A phenylalanine on a β-strand, flanked by the nonpolar side chains of a neighboring helix, marked the site on the target, a bacterial Pleckstrin homology domain-containing protein from Ruthenibacterium lactatiformans. The binder was an antibody Fv. All structures and binding outcomes described here were computed rather than measured.

Target sequence: MPYTEITGVEWRDVFDKGSRTWGTGTGKISSGTFTNDEFGAYRLYLHNRVRCAVVVRHGADETTVFNGETEEKTKEVYEELASRAKT

Starting design: VH: QVQLVQSGAEVKKPGSSVKVSCKASGGSSLLYSISWVRQAPGQGLEWMGGITEFFGEANYAQKFQGRVTITADESTSTAYMELSSLRSEDTAVYYCARNNYFLKLFGIKKHEDDDIWGQGTTVTVSS VL: QSALTQPASVSASPGQSITISCTGTSSYDLGKGLVSWYQQHPGKAPKLLIFDGRPPSSGVSHRFSGSKSGNTASLTISGLQAEDEADYYCSSFDDSFTEVFGTGTKVTVL

In silico complex, binder last:
């Protein structure tokens, strides 16, 4: 049976998360299911003080967006995921 | 070959604290996380919490919130779990496990990294 | 308190197939989580068998398979062998970044 595969990995200098439709958030972290104009519904995990993000497209039509606690850590993971995705 | 080696067995009195270490050998990645799972005698597995270097924060099961602290030291590749205000029902084997947190969190599975489990640390709480 | 319910025990003879269920509660929607299955022999650490419906790349027999439908996940062991006698646990992460384990199932090979 097919796995949910990464089909794309993108870097964003700034990301507009839109509105939370389900999940939880704190002053530091926004997570859960969000909706925005670009993706519609998607999964999110962001450190609110970090403006950049990684966008992962996977499976048939799933989008997941995340960042780390610094831009530097976010970029390291972006590069590792992009390498694993063989895009 | 990656191994997780935990600190040795401990005998503790009620009301004290215990700190268990979990040292990883071999490959590291910001994608990996360390989870702590315990098992009381004759009982099932119970997730206590976990920490991922990339996210920078630990997450805890509600049952343990306020009593457990999970930390990691990148320079030594060692994670720690400290459980305070010990009671007799905290007698258990405590396991650490390394997993690919993104794969578990986001459902992304590409040429998988396996879970790696430590050998377990027996903590006995008795008066 | 476990959020995932499993049968306490299942038994069958060598060569038979068994299925172990894992059901979320009204307050825990298993359909939103990624389900893993673990095997644990006495005195040993758990071993991952199934991640998101399929085995990891190393060391797991094709006799183990997983599926999920709605609020229930299932582990199937086909061609039961003596070494399959162990405890089996499901687990799931949810979107609050916590993991829960099922209540556990003891499999006995008759």
């Amino acid at each position: 049976m097919p796995y949910t595969e990464i089909t794309g990995v993108e870097w964003r200098d700034v990301f507009d998360k839109g509105s939370r439709t389900w999940g939880t958030g704190t002053g530091k972290i926004s997570s859960g299911t969000f909706t925005n104009d670009e993706f519609g519904a998607y999964r999110l995990y962001l450190h609110n003080r970090v403006r950049c993000a990684v966008v992962v497209r996977h499976g048939a039509d799933e989008t997941t967006v995340f960042n780390g606690e610094t831009e530097e850590k976010t970029k390291e993971v972006y590069e590792e995921l992009a390498s694993r995705a063989k895009t | 070959q990656v191994q997780l080696v935990q600190s040795g067995a401990e005998v503790k009195k009620p009301g004290s604290s215990v700190k268990v270490s979990c040292k990883a050998s071999g490959g590291s990645s910001l994608l990996y996380s360390i989870s702590w799972v315990r098992q009381a005698p004759g009982q099932g597995l119970e997730w206590m919490g976990g920490i991922t270097e990339f996210f920078g924060e630990a997450n805890y099961a509600q049952k343990f919130q306020g009593r457990v602290t999970i930390t990691a030291d990148e320079s030594t590749s060692t994670a720690y779990m400290e459980l305070s205000s010990l009671r007799s029902e905290d007698t258990a084997v405590y396991y650490c496990a390394r997993n690919n947190y993104f794969l578990k969190l986001f459902g992304i599975k590409k040429h998988e990294d396996d879970d790696i489990w430590g050998q377990g640390t027996t903590v006995t709480v008795s008066s | 308190q476990s959020a995932l319910t499993q049968p306490a025990s299942v038994s069958a003879s060598p060569g038979q197939s068994i299925t172990i269920s894992c059901t979320g509660t009204s307050s825990y929607d298993l359909g939103k989580g990624l389900v893993s299955w673990y095997q644990q022999h006495p005195g040993k650490a758990p071993k991952l068998l199934i991640f998101d419906g399929r085995p990891p790349s190393s060391g797991v027999s094709h006799r183990f398979s997983g599926s999920k439908s709605g609020n229930t996940a299932s582990l199937t062991i086909s061609g039961l062998q003596a070494e399959d006698e162990a405890d089996y646990y499901c687990s799931s992460f949810d979107d609050s970044f916590t993991e829960v384990f099922g209540t556990g199932t003891k499999v006995t090979v008759l």

Binder residues are labelled HC or LC for the heavy or light chain and numbered sequentially along each, without an antibody numbering scheme. At the start, that phenylalanine, target F66, lay against HC F54 and HC F102. Each step tested a mutation against the baseline, the best design up to that point.

## Step 1: LC K32Y

LC K32, in CDR-L1, had no lasting contact with the target. Replacing it with tyrosine left predicted binding about the same, and the mutation was not kept. The ring found no partner either, which probably explained the indifference.

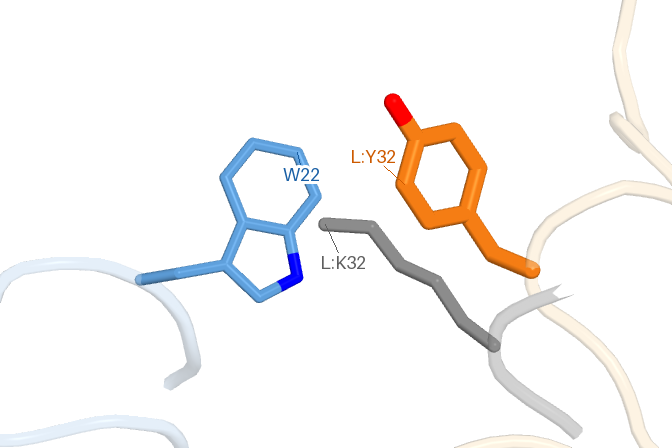
LC K32Y near target W22, with the old side chain in gray, the new one in orange and the target in blue. These views use one predicted model apiece and draw its polar contacts as dashes; the text goes by what most predictions agree on, which may be fewer bonds.

## Step 2: HC S29Y

HC S29, in CDR-H1, formed a hydrogen bond with target E80. With tyrosine there, the modelled interaction was essentially unchanged, and serine stayed. The tyrosine made no stable contact, and HC L30 lost touch with target K73, suggesting that neither lost interaction contributed much.

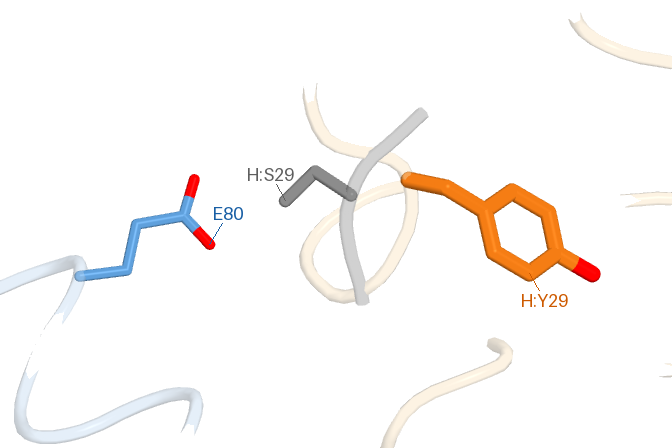
HC S29Y beside target E80.

## Step 3: HC F54Y

This mutation added a hydroxyl to HC F54, the CDR-H2 ring nestled among target F66, N67, G68, K73, T74 and V77. It was computed to be neutral and was set aside. Tyrosine retained all those neighbors except T74, hydrogen-bonded to the backbone of target G68 and made a main-chain bond with target E69. The new bonds may only have repaid the cost of taking polar groups out of water.

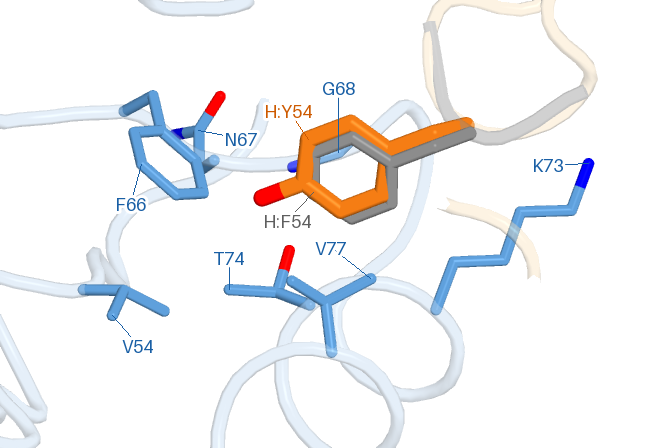
HC F54Y among target F66, N67, G68, K73, T74 and V77.

## Step 4: HC G107V

Valine replaced HC G107, a CDR-H3 residue that just grazed target T4. Predicted binding held level, so glycine remained. The valine lay against target T4 and E5 and formed backbone hydrogen bonds with target T4 and I6, while HC K109 gained a salt bridge to target E5. These added contacts did not explain the flat result.

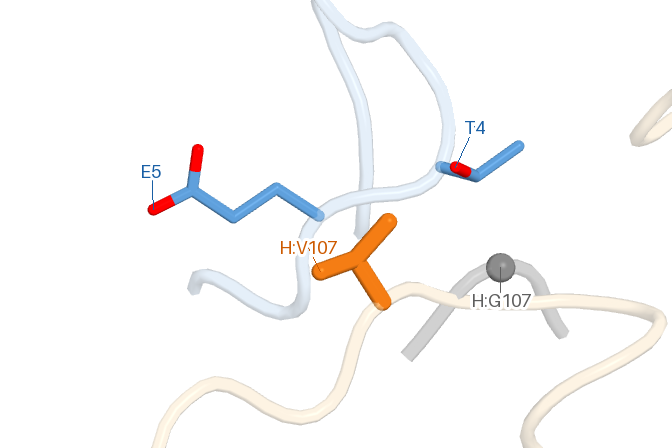
HC G107V with target T4 and E5, the old binder superimposed on the new pose.

## Step 5: LC F97W

LC F97, in CDR-L3, rested against target Y45. Enlarging it to tryptophan neither strengthened nor weakened the modelled interaction, and the baseline stood. The indole held no consistent contact, so the original ring pairing was probably dispensable.

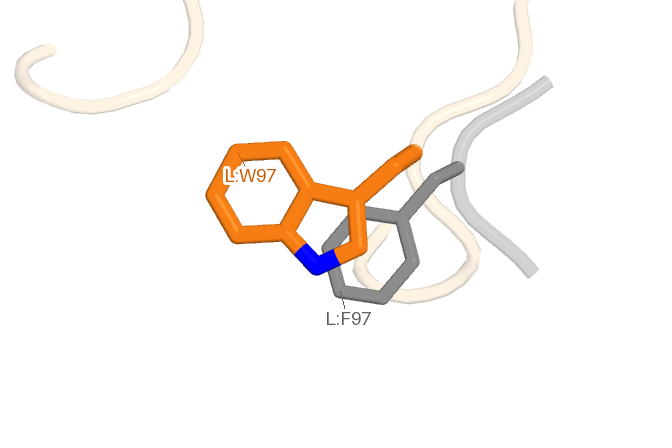
LC F97W, with the old binder overlaid on the new pose.

## Step 6: HC G56R

HC G56, in CDR-H2, only brushed target E69. Arginine in its place made no appreciable difference to predicted binding and was not adopted. It formed a salt bridge with target E69 but also approached the positive charge of target K73, so attraction and repulsion may have cancelled.

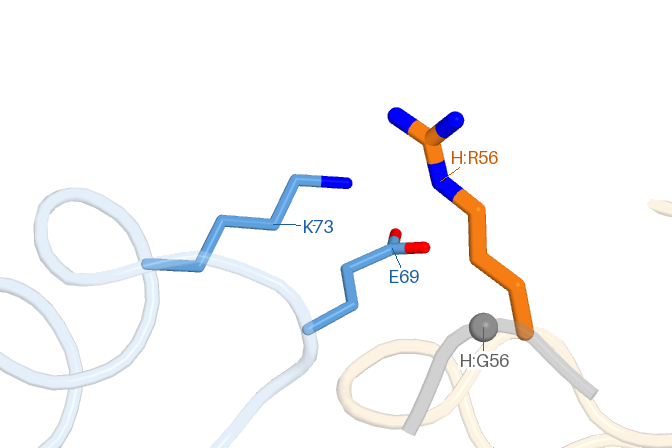
HC G56R with target E69 and K73.

## Step 7: LC R54F

LC R54, in CDR-L2, leaned on target Y3. The change to phenylalanine was computed to be neutral, and arginine was retained. The ring did not engage the target, and a salt bridge between framework residue HC E74 and target K73 disappeared. Neither original contact seemed essential.

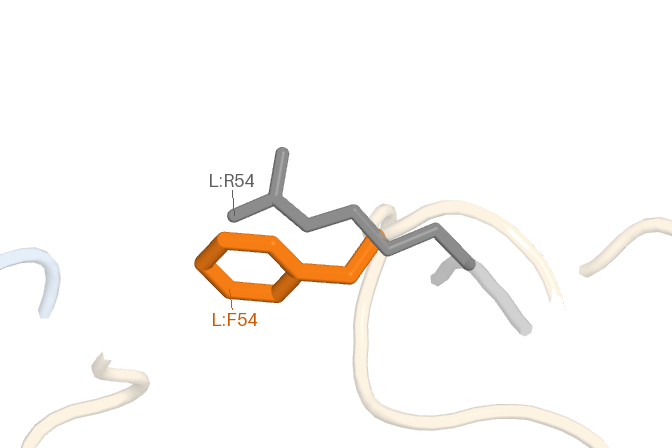
LC R54F, with the old binder placed on the new pose.

## Step 8: HC L31I

HC L31, in CDR-H1, lay along the target helix at V77, E80 and L81. Its isomer isoleucine gave much the same predicted binding and was not carried forward. It reached only target V77, perhaps because it branches closer to the backbone, and HC K109 and LC R54 both lost target Y3. Why these losses cost so little was unclear.

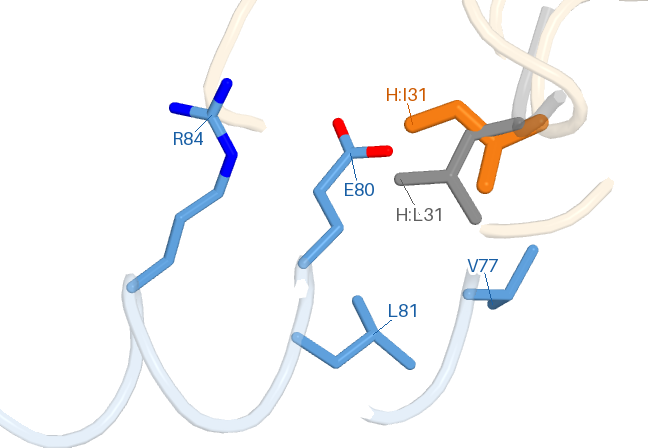
HC L31I facing target V77, E80, L81 and R84.

## Step 9: LC D95G

This mutation removed the side chain of LC D95, a CDR-L3 residue then without a regular target partner. The modelled interaction stayed about as strong, and aspartate remained. Glycine was equally detached, consistent with a peripheral position.

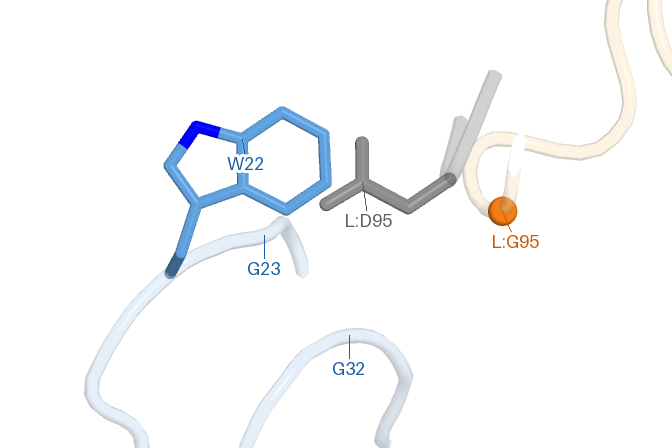
LC D95G near target W22, G23 and G32.

## Step 10: HC S29A

Alanine removed the hydroxyl from HC S29, the hydrogen-bond partner of target E80. The computed effect was negligible, leaving the baseline in place. That bond vanished, while backbone hydrogen bonds appeared from HC F54 to target E69 and from HC G107 to target T4. Together with the tyrosine variant, this suggested that the serine's bond was worth little.

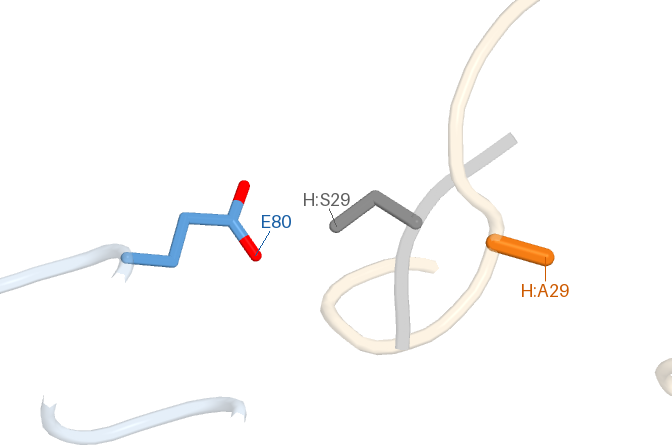
HC S29A beside target E80.

## Step 11: HC K110L

HC K110, in CDR-H3, made glancing contact with target R84. Leucine there was predicted to strengthen binding, and this design became the baseline. The leucine itself only skimmed target I6 and R84. Elsewhere, HC Y32 gained a hydrogen bond to target R84, HC F106 met target Y45 and HC K109 met target E5, although HC L31 lost target V77. A likely reason for the gain was relief of repulsion between lysine and arginine, which may have let the surrounding loops settle.

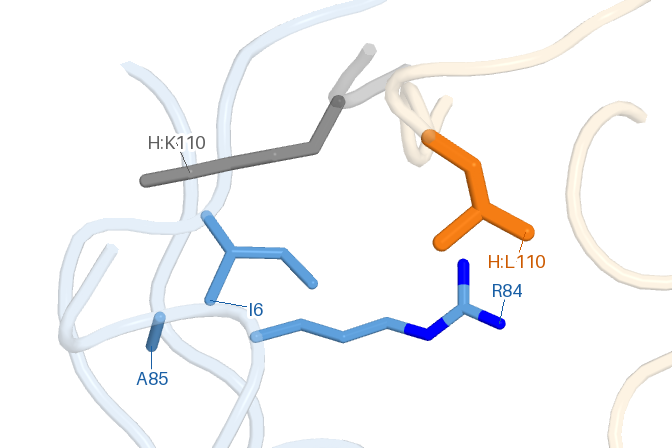
HC K110L near target I6, R84 and A85.

## Step 12: HC F106Y

In the new baseline, HC F106 of CDR-H3 sat against target R43, Y45 and T64. Tyrosine was computed to be neither favorable nor unfavorable, so phenylalanine stayed. The new ring kept target R43 and T64 but gave up Y45, which HC F102 picked up. That exchange may have preserved the overall packing.

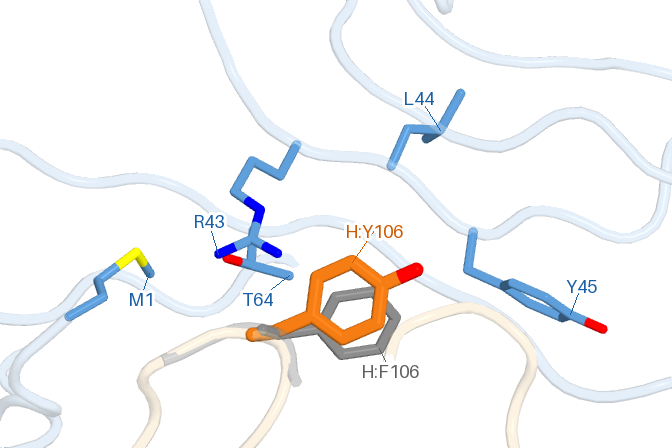
HC F106Y with target R43, Y45 and T64.

## Step 13: LC F97D

LC F97 had no persistent target contact in this baseline. Substituting aspartate left the modelled interaction much as before, and the mutation was dropped. The carboxylate found no partner, and a backbone hydrogen bond between HC E53 and target K73 was lost. Tolerance of both tryptophan and aspartate implied that little depended on this side chain.

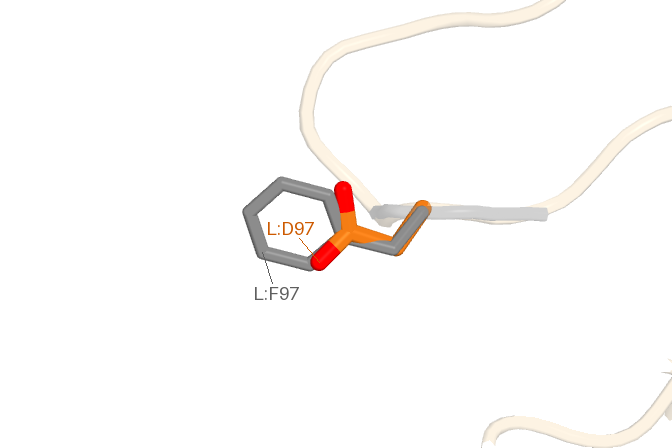
LC F97D, with the old binder superimposed on the new pose.

## Step 14: HC L110F

Phenylalanine replaced HC L110, which lay just within reach of target I6 and R84. Predicted binding was comparable, and leucine was kept. The ring made fuller contact with target I6, L81 and R84. HC E57 gained a hydrogen bond to target Y45 and HC G107 a backbone bond to target T4, while HC K109 lost target E5. Since both nonpolar residues fared alike, removing the lysine's charge probably mattered more than filling space.

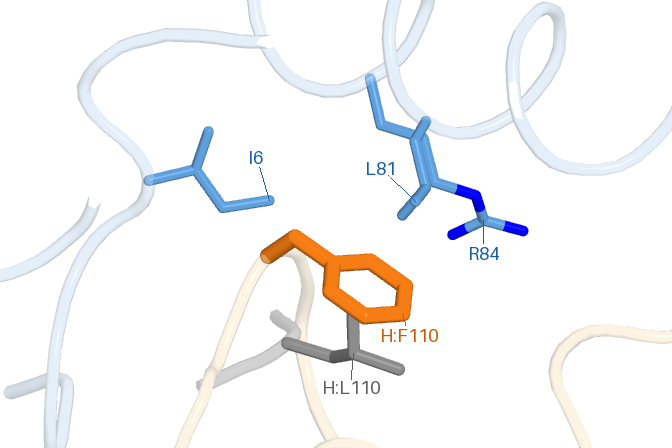
HC L110F with target I6, L81 and R84.

## Step 15: HC F102L

HC F102, in CDR-H3, had touched target F66 at the start but had no stable contact in the current baseline. With leucine there, the modelled interaction got stronger, and the mutation was kept. Leucine fitted against target F66 and L81. LC P55 also gained a backbone hydrogen bond to target Y3, while HC L30 lost target V77. The smaller, branched side chain probably suited the nonpolar space between strand and helix better than a rigid ring.

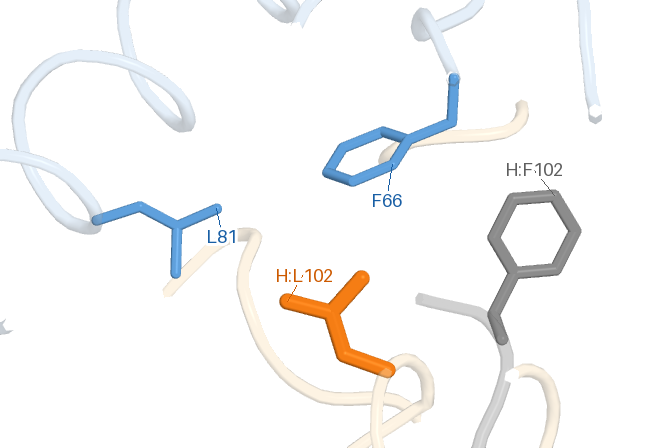
HC F102L with target F66 and L81, the old binder overlaid on the new pose.

## The resulting design and the target's preferences

The best design carried HC F102L/K110L. Its predicted binding was far stronger than that of the starting design, although the modelled interface was only moderately certain.

Final design: VH: QVQLVQSGAEVKKPGSSVKVSCKASGGSSLLYSISWVRQAPGQGLEWMGGITEFFGEANYAQKFQGRVTITADESTSTAYMELSSLRSEDTAVYYCARNNYLLKLFGIKLHEDDDIWGQGTTVTVSS VL: QSALTQPASVSASPGQSITISCTGTSSYDLGKGLVSWYQQHPGKAPKLLIFDGRPPSSGVSHRFSGSKSGNTASLTISGLQAEDEADYYCSSFDDSFTEVFGTGTKVTVL

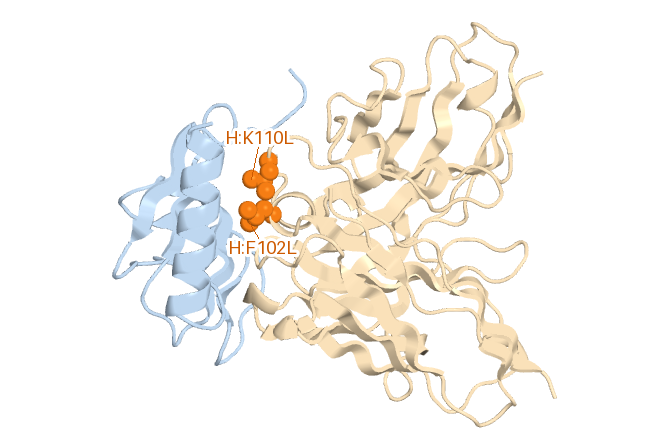
The final complex, with the target in pale blue, the binder in pale orange and the mutated side chains as orange spheres.

The predictions favored a largely nonpolar heavy-chain surface centered on target F66. HC F54, L102 and F106 surrounded that ring, with leucine preferred to phenylalanine at HC 102 and either phenylalanine or tyrosine accepted at HC 54 and 106. HC L30 and L31 lined the target helix, with isoleucine tolerated at HC 31. HC F55 covered target Y45 and H47, and HC I108 met target I6, V56, H58 and T64, though neither binder residue was varied.

Near target R84, the predictions favored an uncharged, nonpolar residue at HC 110, where leucine and phenylalanine served about equally. The choices to avoid were lysine there and phenylalanine at HC 102. Extra ring hydroxyls, an arginine between opposite target charges and the light-chain mutations tried brought no computed benefit, and more contacts alone did not ensure stronger predicted binding.